Interviewer: A tryptophan sits on a loop at this site, with a helix and a set of strands nearby. It belongs to a DUF669 domain-containing protein, and the binder is a nanobody.

Target sequence: MITKPTGYDEAAAYTGESMQLPAGLYICAIKQVSETQTSNGRPQIAILFDVAEGEHKGFYQAQFDASKRMNGDKAKWKGVHKQIMDGTSLPFFKGLMTSIEKSNQGYQFPWGKEGNEKTLVGKKFGAVMGREQFSTDDGRKAFATKIFQIRSIDGLKDATVPEDKLLEESADKPQPQASTSYGPADSDGFMQVPDGIDEELPFM

Starting nanobody: QVQLQESGGGLVQPGGSLRLSCAASGTSSSLYLAGWYRQAPGKERELVASIDFDGRTIYAESVEGRFTISRDNVKNTLYLQMNSLKPEDTAMYYCRDYFMGSWGQGTQVTVSS

Computed backbone of the complex, before any changes:
Amino acid sequence: MITKPTGYDEAAAYTGESMQLPAGLYICAIKQVSETQTSNGRPQIAILFDVAEGEHKGFYQAQFDASKRMNGDKAKWKGVHKQIMDGTSLPFFKGLMTSIEKSNQGYQFPWGKEGNEKTLVGKKFGAVMGREQFSTDDGRKAFATKIFQIRSIDGLKDATVPEDKLLEESADKPQPQASTSYGPADSDGFMQVPDGIDEELPFM
Amino acid sequence: QVQLQESGGGLVQPGGSLRLSCAASGTSSSLYLAGWYRQAPGKERELVASIDFDGRTIYAESVEGRFTISRDNVKNTLYLQMNSLKPEDTAMYYCRDYFMGSWGQGTQVTVSS
């Protein structure tokens, strides 16, 4: 007779799976906002968010808490959306801000006010999240869940769960591995890459 | 980039107290999601304490009840109050910003008779 060990119910199950948000349509809330810049000095807003409602509410908080226990010095908040605010990215920045305003009744972003990024904390938005394949340092292929599109919460009603984005084979044509910053890099030459540099755009 | 600068380390007798500070600066300086780590010689770096967006704290079992993490969002500074220090607390102490994934350079704490 096998009896349940002490601590079994609290233990992590090592099945080869990592704690990862499934592709899907999510209502998210902004936890923190920072002004930053790309490696090339372009102005960028970085949004720290979590899933605000539904089955996966608090996913990134739970993932982060677990990573602190398991990974020590590798712990990092992974619910991050970065948006370049100028140049060819301006329509995507406007799309982000418009989506937030449409999702939060009575909210209008107070342009030209010092500290106005703080008014975004607690605001909700719709996220169309998909899985994007990347190469690990040891040559394995893995997936990361990231935002493919930002919409208003109401705009999620017209969205579908996106297909996985596979790492393209470029044996015939080398492609630079782009940053994860949002910008023009879709089927017209726009690329989305895992966490922290390029972000999903509505026109993909 | 965020820059993290720890201070407040030093030599102290067992039973003594120290307060570590971590000042954040740079274009994205925020300590809303941050923690203290330590590394003794020949050992892996380990979590000491962390604090999240809502002020929730987590402490390593070895320091719970003796150490207190806190922050001042106006000064953009993270603190670690260390009381009832033991020789086992001797280590290099590091500040970490979980948002950008940044580390400070560390401050040495030495507890000896």

How should we read what follows?

Designer: Every structure and every verdict on binding comes from prediction, with nothing measured. Residues are numbered sequentially along each chain, without an antibody scheme.

Interviewer: What happens with F53→Q in CDR2 together with F99→V in CDR3?

Designer: The pair is predicted to destabilize the complex. The binder's F53 rests against target K31, Q32, L48 and W77, and its F99 covers target S34, A46 and L48. The variant has no reliable pose. Losing both rings probably removes too much nonpolar surface, so the starting sequence remains the working design.

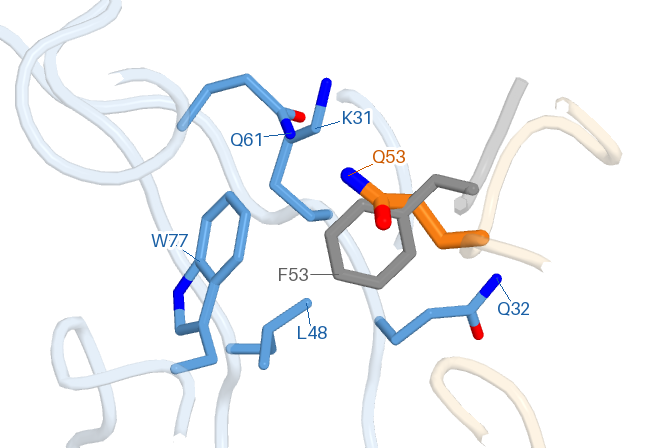
F53→Q near target K31, Q32, L48 and W77, with the old side chain gray, the new one orange and target residues blue. The close-ups each come from a single predicted structure, whose polar contacts are dashed; the text counts only contacts that most of the models share.

Interviewer: And T27→A in CDR1 with I58→E in CDR2?

Designer: Predicted affinity increases, and this becomes the working design. Binder position 27 only grazes the target either way. I58 merely brushes target D65, K68 and R69, whereas E58 forms a salt bridge with K68, despite the like charge of D65 nearby. The binder's R45 also pairs with target D73. The salt bridges plausibly explain the gain, though neither substitution is isolated.

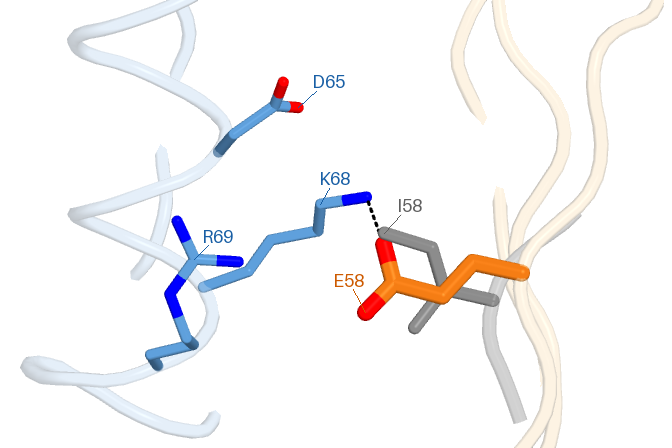
I58→E beside target D65, K68 and R69.

Interviewer: How about Y32→L in CDR1 with F99→Q?

Designer: Predicted affinity decreases, so neither is kept. The binder's L32 leans on target Q32 as the tyrosine does. Its Q99 hydrogen-bonds to target Q32 and S34 and still meets L48, but leaves A46, and the R45 salt bridge disappears. The polar bonds may not repay the lost packing.

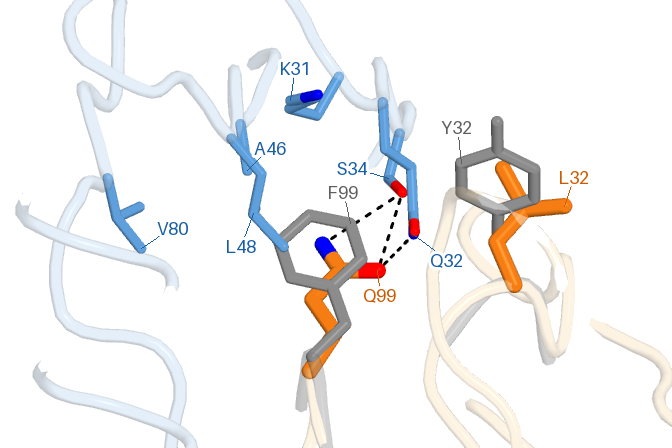
F99→Q and Y32→L with target Q32, S34, A46 and L48.

Interviewer: What does D54→N do in CDR2?

Designer: It is predicted to stabilize the complex and joins the working design. The aspartate only skims target K31, and the asparagine makes no lasting contact. Meanwhile the binder's F99 gains packing against target I47 and V80. Removing the charge may let the nanobody settle differently, but the local contacts don't explain the gain.

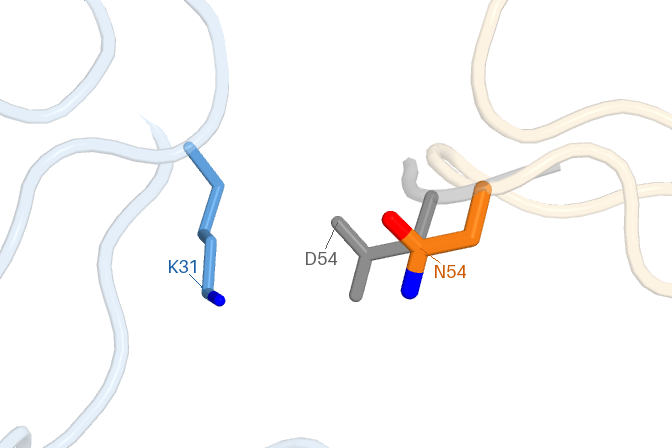
D54→N near target K31.

Interviewer: What about F99→R alone?

Designer: Predicted affinity decreases sharply, and F99 stays. The ring lies across target Q32, V33, S34, A46, I47, L48 and V80. Arginine keeps L48 and hydrogen-bonds to S34 but abandons the rest, and the binder's framework loses its packing on target D73. This largely nonpolar strand surface seems to suit a ring much better than a charge.

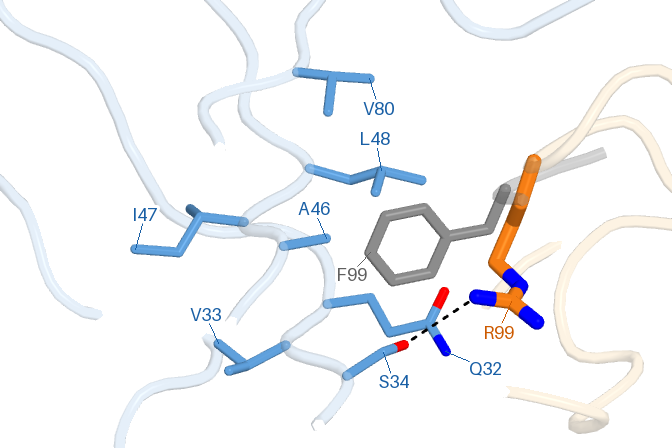
F99→R against target S34, A46, I47, L48 and V80.

Interviewer: Suppose we take A27→T with R56→K in CDR2.

Designer: Predicted affinity is essentially unchanged, so the working design stands. Either residue at binder position 27 just brushes target E35. R56 grazes target Q61, while K56 has no steady partner. Both positions look peripheral, which hints that E58 mattered more than A27 in the earlier pair.

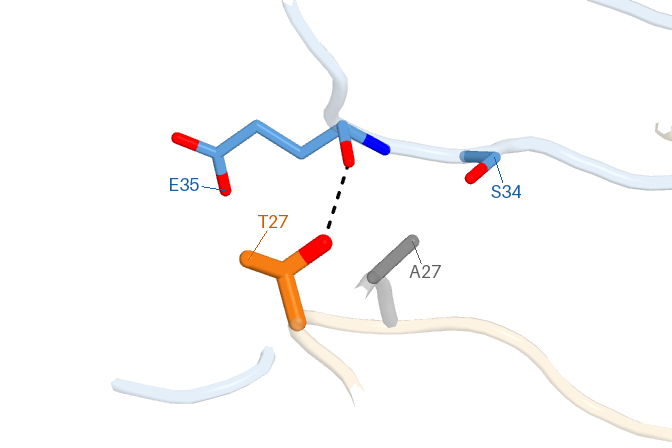
A27→T near target S34 and E35.

Interviewer: What is the result of L33→Y in CDR1?

Designer: It is predicted to destabilize the complex severely, and we keep leucine. The binder's L33 nestles against target F64 and W77, the tryptophan you began with. With tyrosine, no dependable pose emerges. A longer, rigid side chain with a hydroxyl probably cannot fit against those rings.

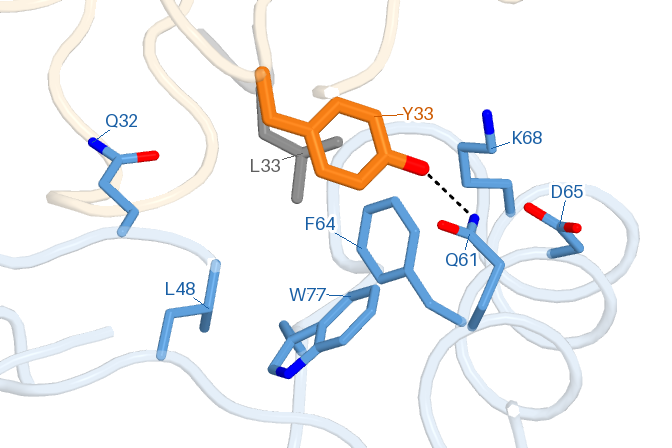
L33→Y among target residues including F64, K68 and W77.

Interviewer: And Y98→N in CDR3?

Designer: There is a large decrease in predicted affinity, so Y98 remains. Its ring packs against target F64 and A75, and the asparagine variant cannot be placed with confidence. A short polar amide presumably leaves that nonpolar surface uncovered.

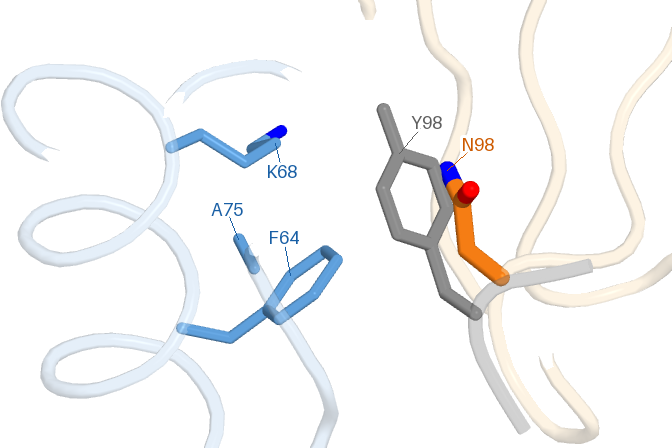
Y98→N with target F64, K68 and A75.

Interviewer: How does Y98→T fare alongside Y32→R?

Designer: Together they are predicted to destabilize the complex greatly, and both are dropped. The original tyrosines cover target F64 and A75 from CDR3 and target Q32 from CDR1, and the variant's pose is uncertain. That fits a need for a large side chain at binder position 98, although R32 could share the blame.

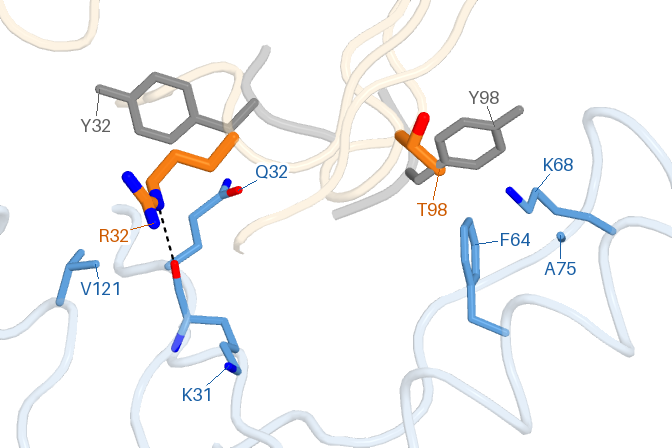
Y98→T and Y32→R near target Q32, F64 and A75.

Interviewer: What comes of E58→I with F99→M?

Designer: Predicted affinity decreases, and the working design is retained. The binder's I58 only brushes target K68, giving up the salt bridge. M99 holds target A46, I47 and L48 but loses Q32, V33, S34 and V80. Either loss could matter, and new contacts from binder Q1 and G26 near target T36 to S39 apparently don't compensate.

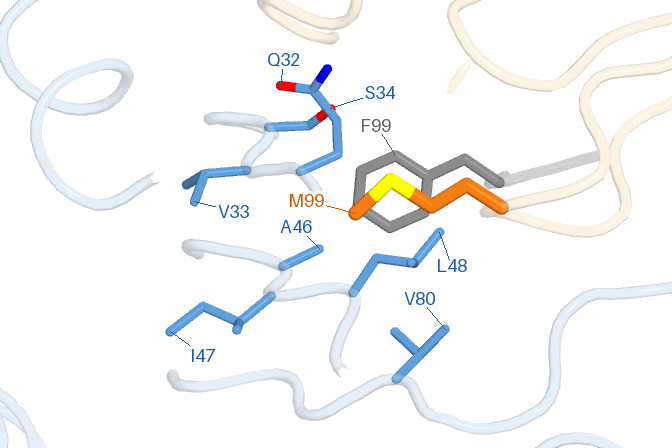
F99→M over target Q32, S34, A46, I47, L48 and V80.

Interviewer: Take S50→K and F53→Y, both in CDR2.

Designer: This variant is predicted to destabilize the complex strongly and is set aside. The binder's S50 hydrogen-bonds to target K68, and F53 packs by L48 and W77. No trustworthy pose remains afterward. A lysine facing K68 could be repelled, or the added hydroxyl could crowd the packing, and the pair can't tell us which.

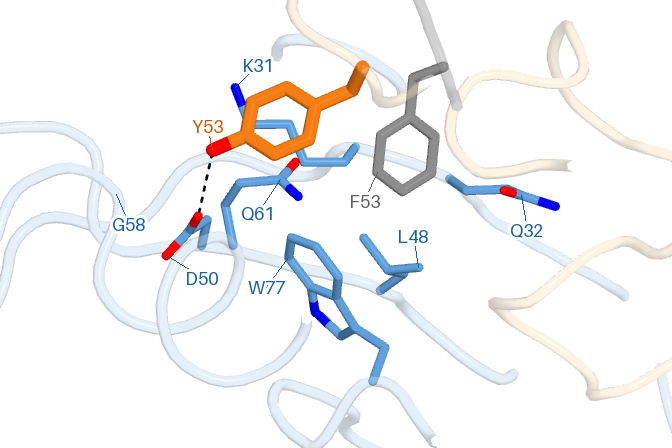
F53→Y near target K31, Q32, L48 and W77.

Interviewer: What about S29→I in CDR1 with R96→Y in CDR3?

Designer: Predicted affinity goes down, so neither carries forward. The binder's S29 has no steady contact, and I29 only skims target S34 and E35. R96 hydrogen-bonds to the backbone of target D73 and A75, while Y96 keeps only A75. The binder's R45 also loses D73, although its Y37 gains G72. Arginine, with several hydrogen-bond donors, may suit this loop better.

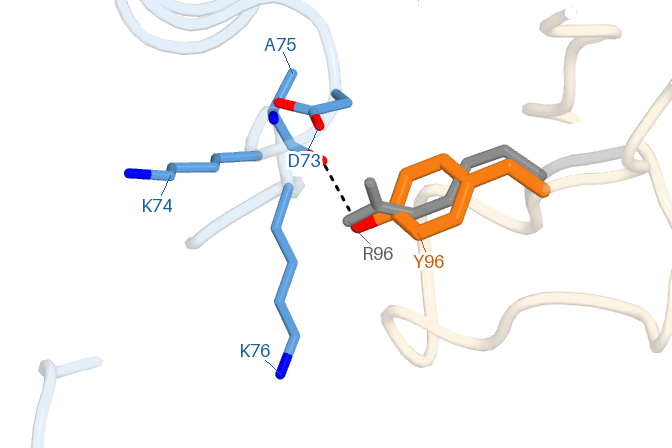
R96→Y along target D73, K74, A75 and K76.

Interviewer: And S29→N with S30→R, both in CDR1?

Designer: Predicted affinity holds about level, and the serines stay. The binder's N29 gains packing on target Q32 and hydrogen bonds to E117 and the V33 backbone. Position 30 goes from grazing target Q32 to grazing S34, while binder R96 loses its bond to D73. Extra polar contacts may bring little when they replace bonds to water.

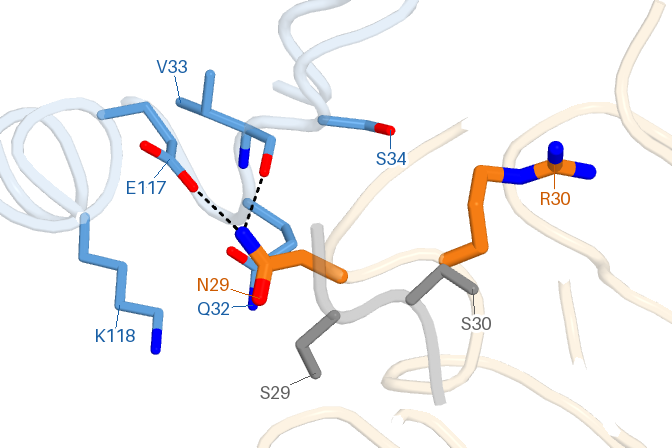
S29→N and S30→R near target Q32, V33, S34 and E117.

Interviewer: What do S28→G in CDR1 and F53→I do together?

Designer: Predicted affinity decreases steeply, and the variant is discarded. The binder's S28 hydrogen-bonds to the backbone of target E35, and G28 still bonds to E35 and also S34 through its own backbone. I53, however, only brushes target K31, Q32 and L48 and loses W77. The shorter, branched side chain is a likely cause, though glycine may also loosen the loop.

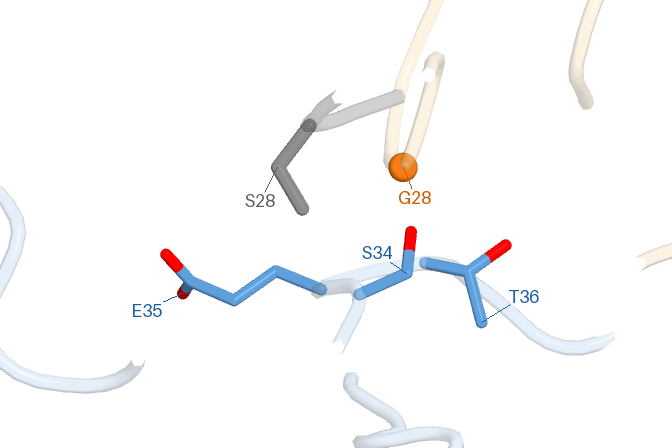
S28→G beside target S34, E35 and T36, with the old binder laid onto the new pose.

Interviewer: How about F53→M with M100→F in CDR3?

Designer: The pair is predicted to stabilize the complex, and it becomes the working design. The binder's M53 preserves the packing on target K31, Q32, L48 and W77, so a flexible nonpolar chain can apparently stand in for the ring. M100 only grazes target T36 and A46, whereas F100 packs on S34 and A46. CDR1 also gains backbone hydrogen bonds along target S34 to T36, though binder R45 and R96 lose some contact with D73. Fuller coverage of the strands may explain the gain, but the credit can't be divided.

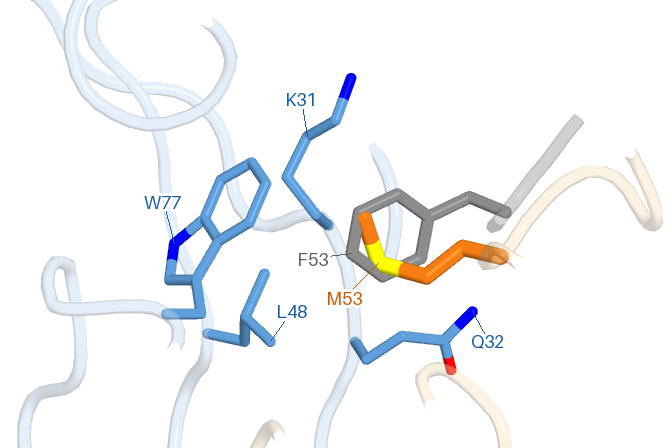
F53→M against target K31, Q32, L48 and W77.

Interviewer: What does F100→D do?

Designer: It brings a large decrease in predicted affinity, so F100 stays. Aspartate gives up the packing on target S34 and A46 and merely brushes K76. The binder's F99 also loses target I47 and its backbone bond to K76. A small charged group seems a poor cover for this surface.

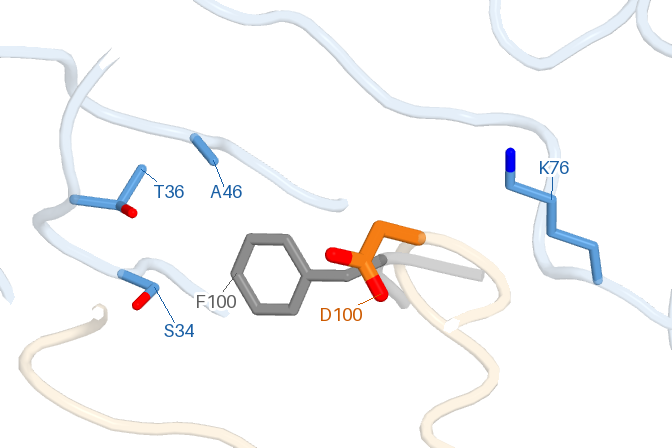
F100→D with target S34, T36, A46 and K76.

Interviewer: Which design comes out best overall?

Designer: The one carrying T27→A, F53→M, D54→N, I58→E and M100→F. Its predicted affinity is far above that of the start, and its modelled interface is confident.

Final nanobody: QVQLQESGGGLVQPGGSLRLSCAASGASSSLYLAGWYRQAPGKERELVASIDMNGRTEYAESVEGRFTISRDNVKNTLYLQMNSLKPEDTAMYYCRDYFFGSWGQGTQVTVSS

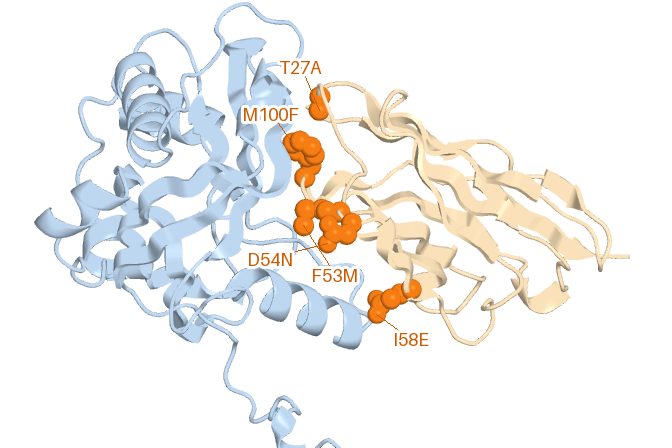
The whole final complex, with the target pale blue, the binder pale orange and side chains that differ from the start as orange spheres.

Interviewer: So what does this target want from a binder?

Designer: The predictions favor a nonpolar core. That means a compact binder L33 against target F64 and W77, an aromatic Y98 over F64 and A75, and F99 across A46, I47, L48 and V80. Phenylalanine at binder position 100 extends the cover over target S34 and A46, and methionine or phenylalanine at 53 reaches L48 and W77.

Around that core, they favor matched polar partners. Binder E58 and S50 meet target K68, R45 pairs with D73, and R96 engages the A75 backbone and E199. CDR1 hydrogen-bonds along target S34 to T36. Neutral asparagine is preferred to aspartate at binder position 54, while 27, 29, 30 and 56 appear more tolerant.

The clearest things to avoid, judging by single substitutions, are tyrosine at binder position 33, a small polar residue at 98, arginine at 99 and aspartate at 100. Glutamine, tyrosine or isoleucine at 53 and lysine at 50 are also suspect, though each appears only alongside another change.